# Minibinder design against the cyclin-dependent kinases regulatory subunit

The target was a eukaryotic cyclin-dependent kinases regulatory subunit.

Target sequence: MTHELAARIEYSEKYVDDTHEYRHVLLPKEMQRSLPDRLLAETEWRQLGVQQSRGWVHYAIHKPEPHILLFRRPLGTDPTTGRVNSSMEREAKEKYAQEMGQVRQ

Starting binder sequence: QKKKKKEKEEKKEQRKLKRKARFAAIFADAVEDRARGSKNSKALKKQFKKAKKLLKSIRKTNDVEEMIKLLKQFKREIRVILRLIRASQ

Folding the sequences together gives this model.
Amino acid sequence: MTHELAARIEYSEKYVDDTHEYRHVLLPKEMQRSLPDRLLAETEWRQLGVQQSRGWVHYAIHKPEPHILLFRRPLGTDPTTGRVNSSMEREAKEKYAQEMGQVRQ
Amino acid sequence: QKKKKKEKEEKKEQRKLKRKARFAAIFADAVEDRARGSKNSKALKKQFKKAKKLLKSIRKTNDVEEMIKLLKQFKREIRVILRLIRASQ
């Protein structure tokens, strides 16, 4: 049963701003009653079956649909360690600035 | 037979893009909910209206190229919204 529920978890693509990248994860609706009314620690959401790289923080609850987990992490987060690397942060911020320059035109 | 194969692949891509738009709409609603009561809520309301209009347009079309274009525009609008929210903190 837990394995079947984990297979039904859906993952959004990433969204970015000048400081963070964001992703939301849609849990099966029947898991909603098992969720505490608080932000989840990494070990807690991994135990639900969420499989994603390191550094993601459950930062907000969408109260109309709390089974949708809202995640963010700083730009330049190393997906293997979960830490921010200076060169990766610089690269990520440069890429974001380039894309925003194209959007203004 | 070749036309049927092409139509099947196009419909598969349409479904994939509609799913991406559904997730985009969920994210936009969550971001708007967090922005409620912001000091710059008038500017944010205008930007959210713009982003939601793009999502509406995606639902109305089955043209794959148009859906891709509209999703790119939505991503640009949501980036502006996220910047505005951060600036109002």

All structures and binding outcomes here were computed predictions, and none was tested by experiment.

## Helix 1, the target's strands and H62

The I26→V + K75→R substitutions reduced predicted affinity relative to the starting design, which remained the reference. In that design, I26 on binder helix 1 lay against the target's H24 and I68, while K75 on helix 3 rested on target E13 and Y15 and formed a salt bridge with E13. The variant could not be placed on the target with confidence, so its contacts offered no explanation. Valine is a carbon shorter than isoleucine and may have filled the site less well, but the two changes were not separated.

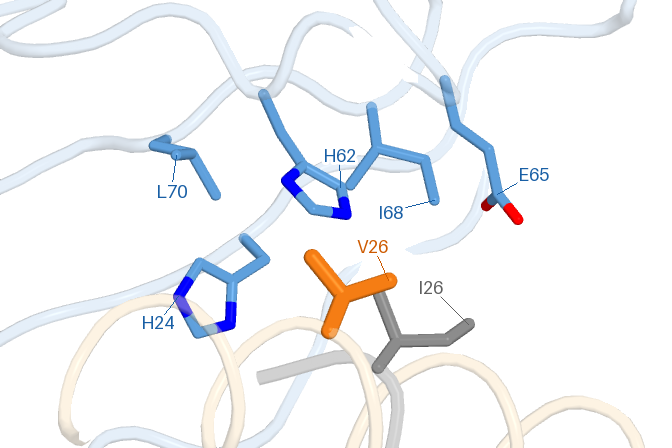
I26→V near target H24, I68 and L70, with the old side chain in gray, the new one in orange and target residues in blue. The close-ups each come from a single predicted structure, whose polar contacts are dashed; the text goes by what most predictions agree on, which may be fewer bonds.

Against the reference, D29→K + A30→I was predicted to make a far better binder, and it became the new reference. On helix 1, A30 had touched target H62 and L70, and the larger isoleucine kept both while reaching I68. D29 had only grazed H62, and K29 found no lasting partner. Binder D33 also settled against H62, while binder R34 no longer sat near the like charge of target R72 and binder R86 lost a contact with target T19. Fuller coverage of the hydrophobic I68/L70 patch was the likeliest source of the gain, although neither change was tested alone.

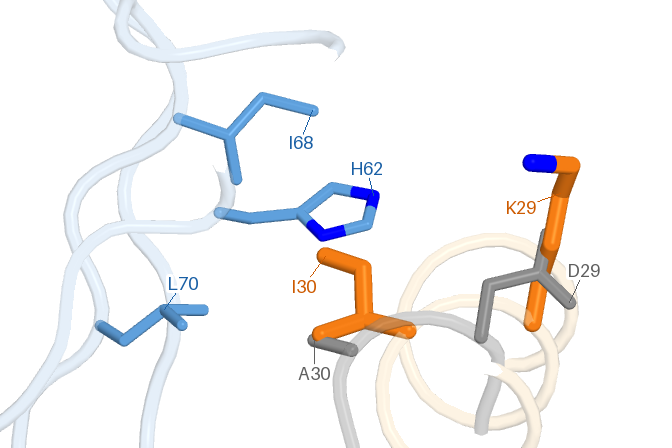
A30→I and D29→K beside target H62, I68 and L70.

For R19→D + F27→Q, predicted affinity fell far below the reference. Binder R19 had formed a salt bridge with target E10, which an aspartate could not supply. F27, further along helix 1, had nestled among target Y15, Y22 and H24, whereas glutamine retained only Y15. The binder also lost contacts with target H62, V16 and Y22 at other positions. Both reversing a charge near an acid and removing a ring from an aromatic cluster could have contributed.

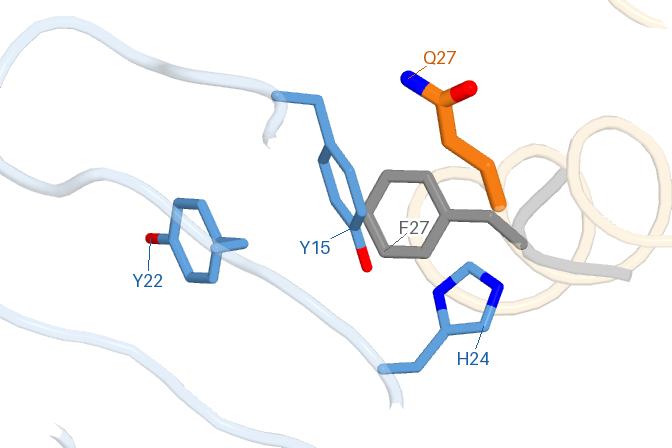
F27→Q among target Y15, Y22 and H24.

The modelled effect of D33→Y on binding was favorable, and this variant took over as the reference. The aspartate on helix 1 had contacted only target H62, while tyrosine covered both H62 and P64. Aromatic rings sit well against histidine and proline, so the broader surface plausibly helped. Binder K29 also gained a salt bridge with target E65. On helix 3, R76 lost touch with target V103, and R83 no longer lay near the like charge of target R104.

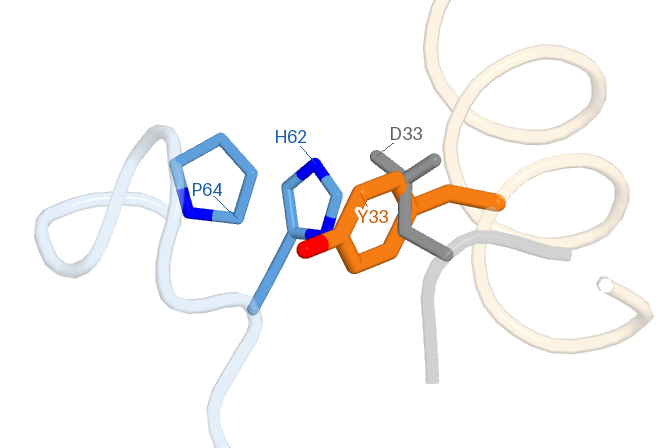
D33→Y next to target H62 and P64.

## The acidic residues E10, D17 and D18

Swapping in R19→V + R86→K was expected to weaken binding, so the reference stood. On helix 3, lysine reproduced the salt bridges that R86 made with target D17 and D18, along with its hydrogen bond to target T19. Valine at binder position 19, however, gave up the salt bridge with target E10. Binder A24 also lost its backbone hydrogen bond to target Y15, although K75 gained contact with that ring. The contacts pointed to position 19 as the more likely cause, without proving it.

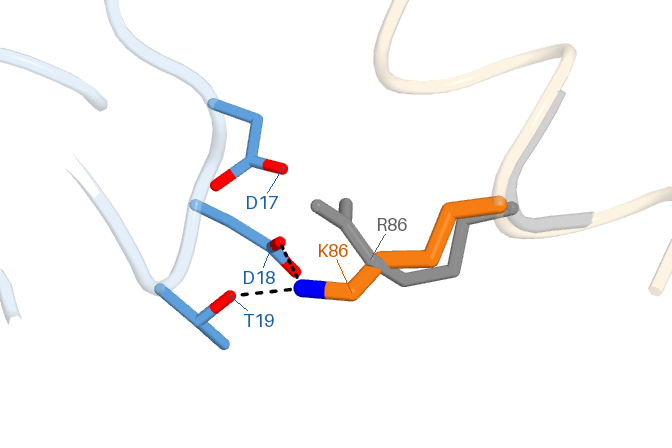
R86→K with target D17, D18 and T19, the old binder superimposed on the new pose.

The R19→K substitution was about neutral for predicted affinity and was not carried forward. Lysine preserved the salt bridge to target E10. Read alongside the aspartate and valine variants, this suggested that a positive charge mattered more here than the particular shape of arginine.

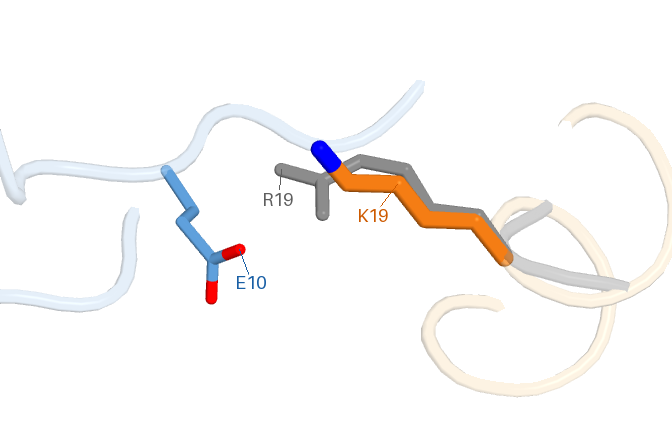
R19→K facing target E10, the old binder superimposed on the new pose.

## The middle of helix 1

Compared with the reference, I30→E + I78→L was predicted to leave a much poorer binder. I30 had lain against target H62 and L70. Glutamate hydrogen-bonded to H62 and still touched L70, but it brought a charge onto a hydrophobic patch, where shedding water is costly. On helix 3, I78 had only brushed target Y15, and leucine made no consistent contact. The binder shifted, losing the salt bridges from its K20 to target E13 and from its R22 to target E10, while picking up other contacts with target E10 and D18. The glutamate seemed the main liability, though the leucine could have played a part.

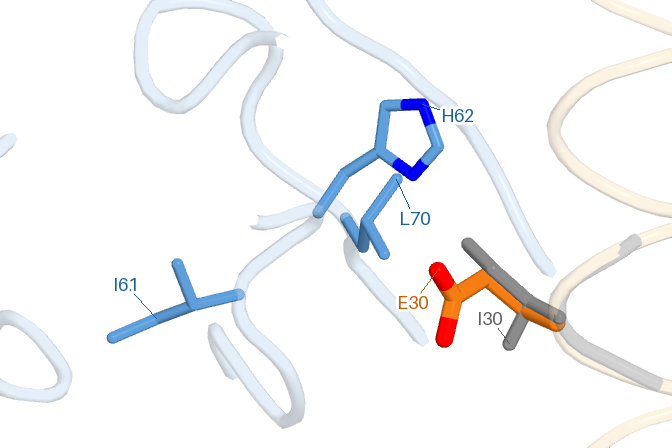
I30→E beside target I61, H62 and L70, the old binder superimposed on the new pose.

With K20→N + I26→Y + I30→Q, computed affinity dropped steeply from the reference. Asparagine replaced the salt bridge between binder K20 and target E13 with a hydrogen bond. I26 had touched target H24 and L26, but the bulkier tyrosine met I68 instead. Q30 kept target H62 and L70 and added H24, at the price of a polar amide on the hydrophobic patch. Helix 3 gained some contacts, yet binder F23 and A24 lost their backbone hydrogen bonds to target H24 and Y15. Helix 1 appeared to be less well seated, though no one change could be blamed.

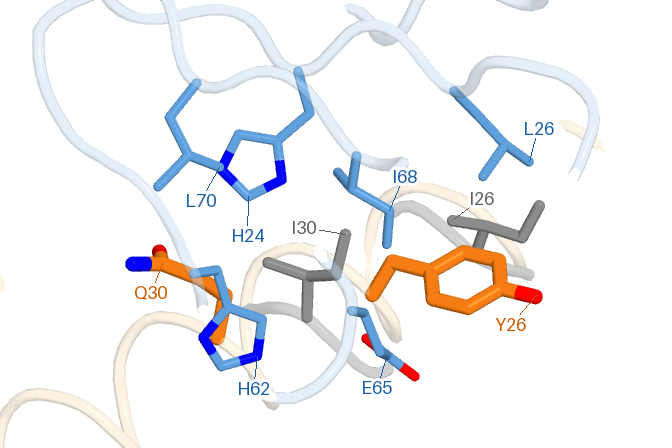
I30→Q and I26→Y near target H24, L26, H62, I68 and L70.

The predicted effect of F27→A + K29→E on binding was strongly unfavorable. Like the earlier glutamine, alanine at binder position 27 kept target Y15 but lost Y22 and H24. At position 29, the salt bridge with target E65 gave way to two acids in close proximity. Binder I30 gained contact with target H24, but F23 lost contact with it, A24 lost its hydrogen bond to target Y15, and R86 lost its salt bridge with target D17. Both variants lacking F27 had now fared much worse, which suggested that the ring was an anchor, although each carried a second change.

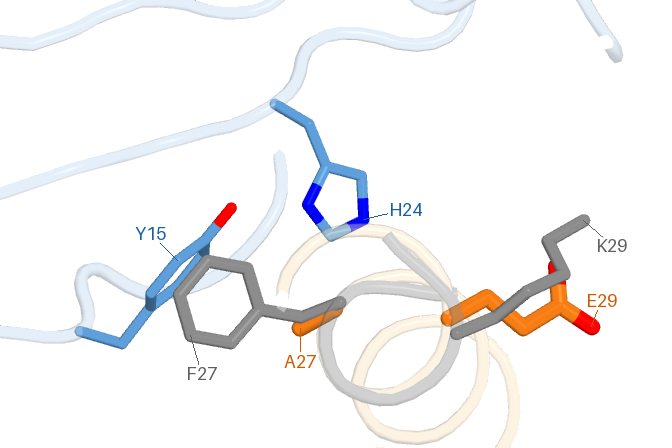
F27→A and K29→E with target Y15 and H24, the old binder superimposed on the new pose.

## Helices 2 and 3

Introducing K45→E was expected to leave binding about as strong as before, and the reference was retained. Neither residue at this helix 2 position engaged the target, which probably explained why a charge reversal mattered so little. Binder R76 regained contact with target V103, to no evident benefit.

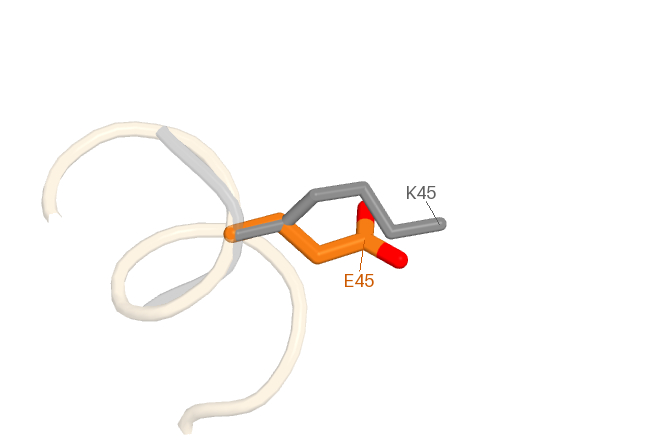
K45→E, with the old binder superimposed on the new pose and no target residue close enough to draw.

The K20→Q + R79→S + R83→K substitutions enhanced predicted affinity, and all three passed into the new reference. On helix 3, R79 had by this point only skimmed target V16, D17 and D18. The much smaller serine hydrogen-bonded to the V16 backbone and to target Y96, and touched M100. K83 rested more firmly on target D18 than the arginine had. On helix 1, Q20 stayed against target E13 without the salt bridge. Binder F74 and K75 also gained contact with target Y15, and R76 gained a hydrogen bond to the backbone of target E99. A short polar side chain at 79 may have let helix 3 fit more snugly, but the gain belonged to the set as a whole.

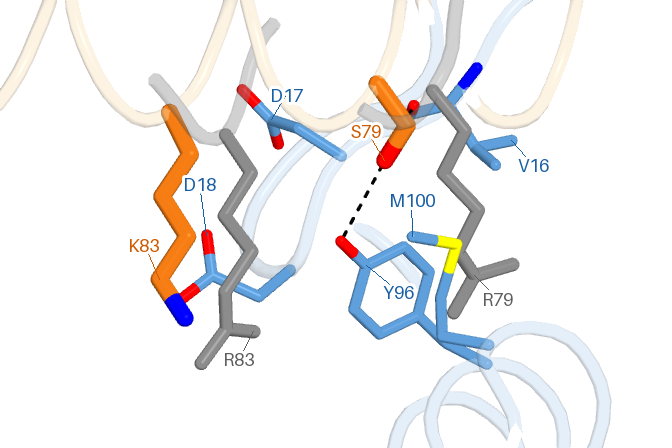
R79→S and R83→K against target V16, D17, D18, Y96 and M100.

Set against this reference, K75→R was predicted to leave the binder essentially unchanged and was not kept. The lysine had leaned on target Y15, and arginine touched it more lightly. This tolerance hinted that I26→V had caused the loss in the first variant, although the surrounding design had since changed.

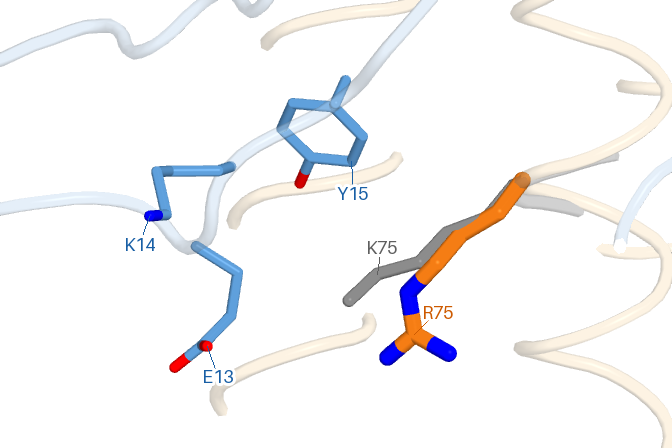
K75→R near target E13, K14 and Y15.

For V64→I + K75→R + S88→A, modelled affinity showed no real departure from the reference. Binder positions 64 and 88, both on helix 3, had no persistent target contact before or after. This time R75 lay against target Y15 as the lysine had, again suggesting that either long basic side chain would serve.

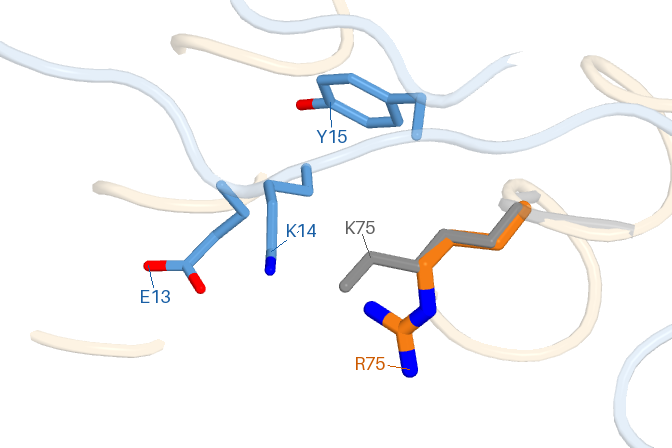
K75→R in the three-change variant, beside target E13, K14 and Y15.

## The outer surface and the flanks of helix 1

The computed effect of A28→L + K29→D + Y33→E on binding was negligible, so none of these was adopted. Binder positions 28 and 29 made no stable target contact in either design, K29 having already lost its link to target E65. Glutamate at 33 kept target H62 but gave up P64. Binder R22, I26 and R76 also lost interactions with target E10, H24 and E99, respectively. The contacts did not explain why these losses cost so little. Despite its earlier benefit, the tyrosine was evidently dispensable in this combination.

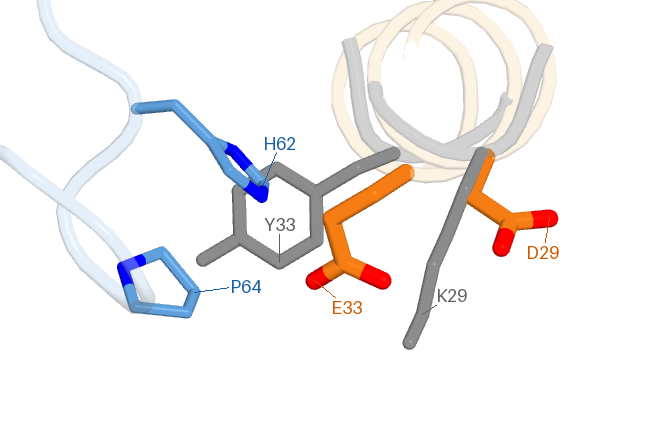
Y33→E and K29→D near target H62 and P64.

Putting in S41→N was expected to give an equally good binder, and the reference stayed. This helix 2 position had no regular partner on the target with either side chain. Binder I30 lost its contact with target I68, with no apparent penalty.

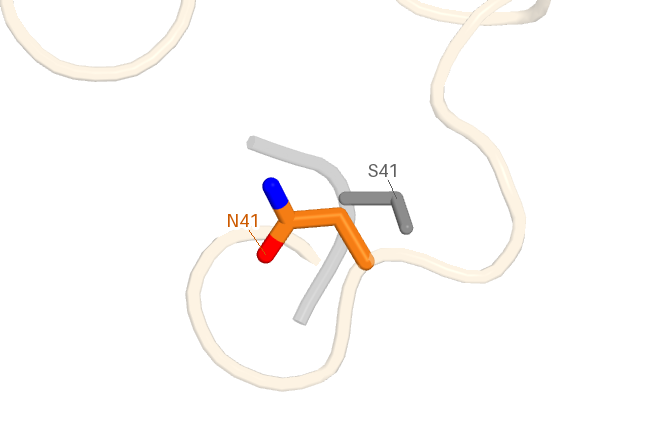
S41→N, with no target residue near enough to be shown.

The Q1→S + K69→E substitutions had little effect on predicted affinity and were left out. Neither the binder's N-terminal residue nor position 69 on helix 3 held on to the target, before or after. The hydrogen bond from binder R76 to the target's E99 backbone disappeared again, suggesting that it contributed little.

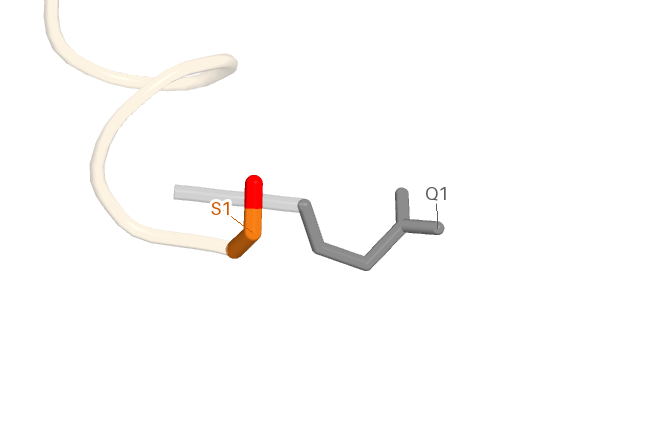
Q1→S, with no target residue within drawing range.

Relative to the reference, F23→Q + Y33→S + S79→A was predicted to yield a poorer binder and was not adopted. On helix 1, F23 had spread across target E10, Y11, S12, H24 and L26, with a backbone hydrogen bond to H24. Glutamine hydrogen-bonded to E10 and H24 and touched S12, but lost Y11 and L26. S33 gave up target P64 and scarcely reached H62. A79 kept target M100 but lacked the hydroxyl that had bonded to V16 and Y96, and binder A24 lost its backbone bond to target Y15. Since Y33 had been replaced before without harm, the phenylalanine and serine were the likelier losses, though none of the changes was isolated.

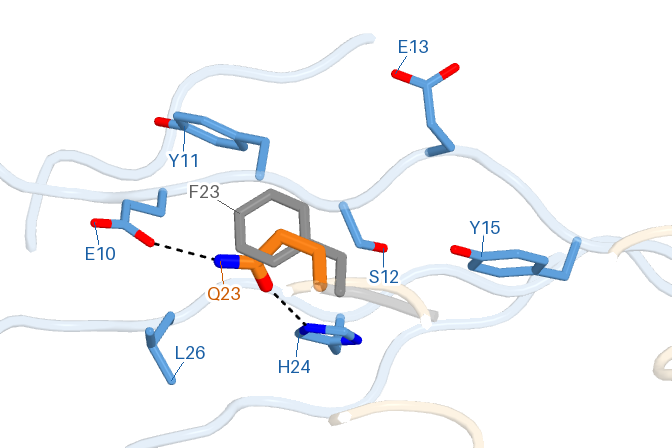
F23→Q among target E10, Y11, S12, H24 and L26.

## The resulting design and the target's preferences

The best design overall carried K20→Q + D29→K + A30→I + D33→Y + R79→S + R83→K. It was predicted to bind far better than the starting design, and its interface was modelled with confidence.

Final binder sequence: QKKKKKEKEEKKEQRKLKRQARFAAIFAKIVEYRARGSKNSKALKKQFKKAKKLLKSIRKTNDVEEMIKLLKQFKREISVILKLIRASQ

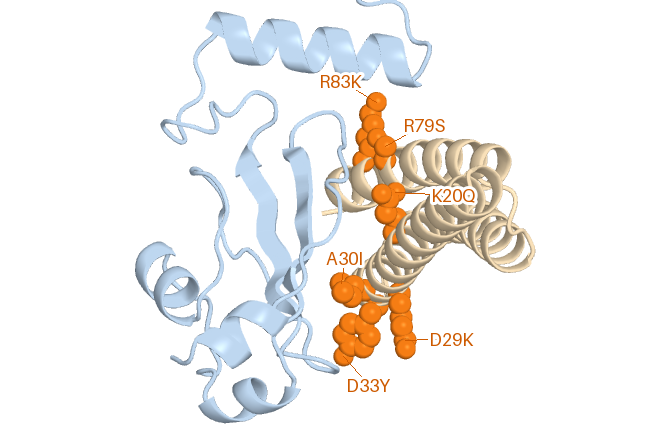
The final complex, with the target in pale blue, the binder in pale orange and the side chains that differ from the start as orange spheres.

The predictions favored a hydrophobic face on binder helix 1. Its core was phenylalanine at 23 over target S12, H24 and L26, phenylalanine at 27 among target Y15, Y22 and H24, and isoleucine at 30 on target H62, I68 and L70. Isoleucine at 26 supported it, and backbone hydrogen bonds to target H24 and Y15 accompanied this arrangement. Tyrosine at 33 improved on aspartate beside target H62 and P64, but was not essential.

On helix 3, the favored design placed F74, K75 and I78 against target Y15, and L82 against target D17 and Y22. A small hydroxyl-bearing residue at 79 reached target V16 and Y96. Basic binder residues suited the target's acids, with 19 and 22 near E10 and 83 and 86 near D17 and D18.

The predictions argued against polar or charged residues at binder position 30, removing the rings at 23 or 27, replacing I26 with valine or tyrosine, and losing the positive charge at 19, though all of this evidence came from combined changes. The substitutions tried on helix 2 and elsewhere away from the target made little predicted difference.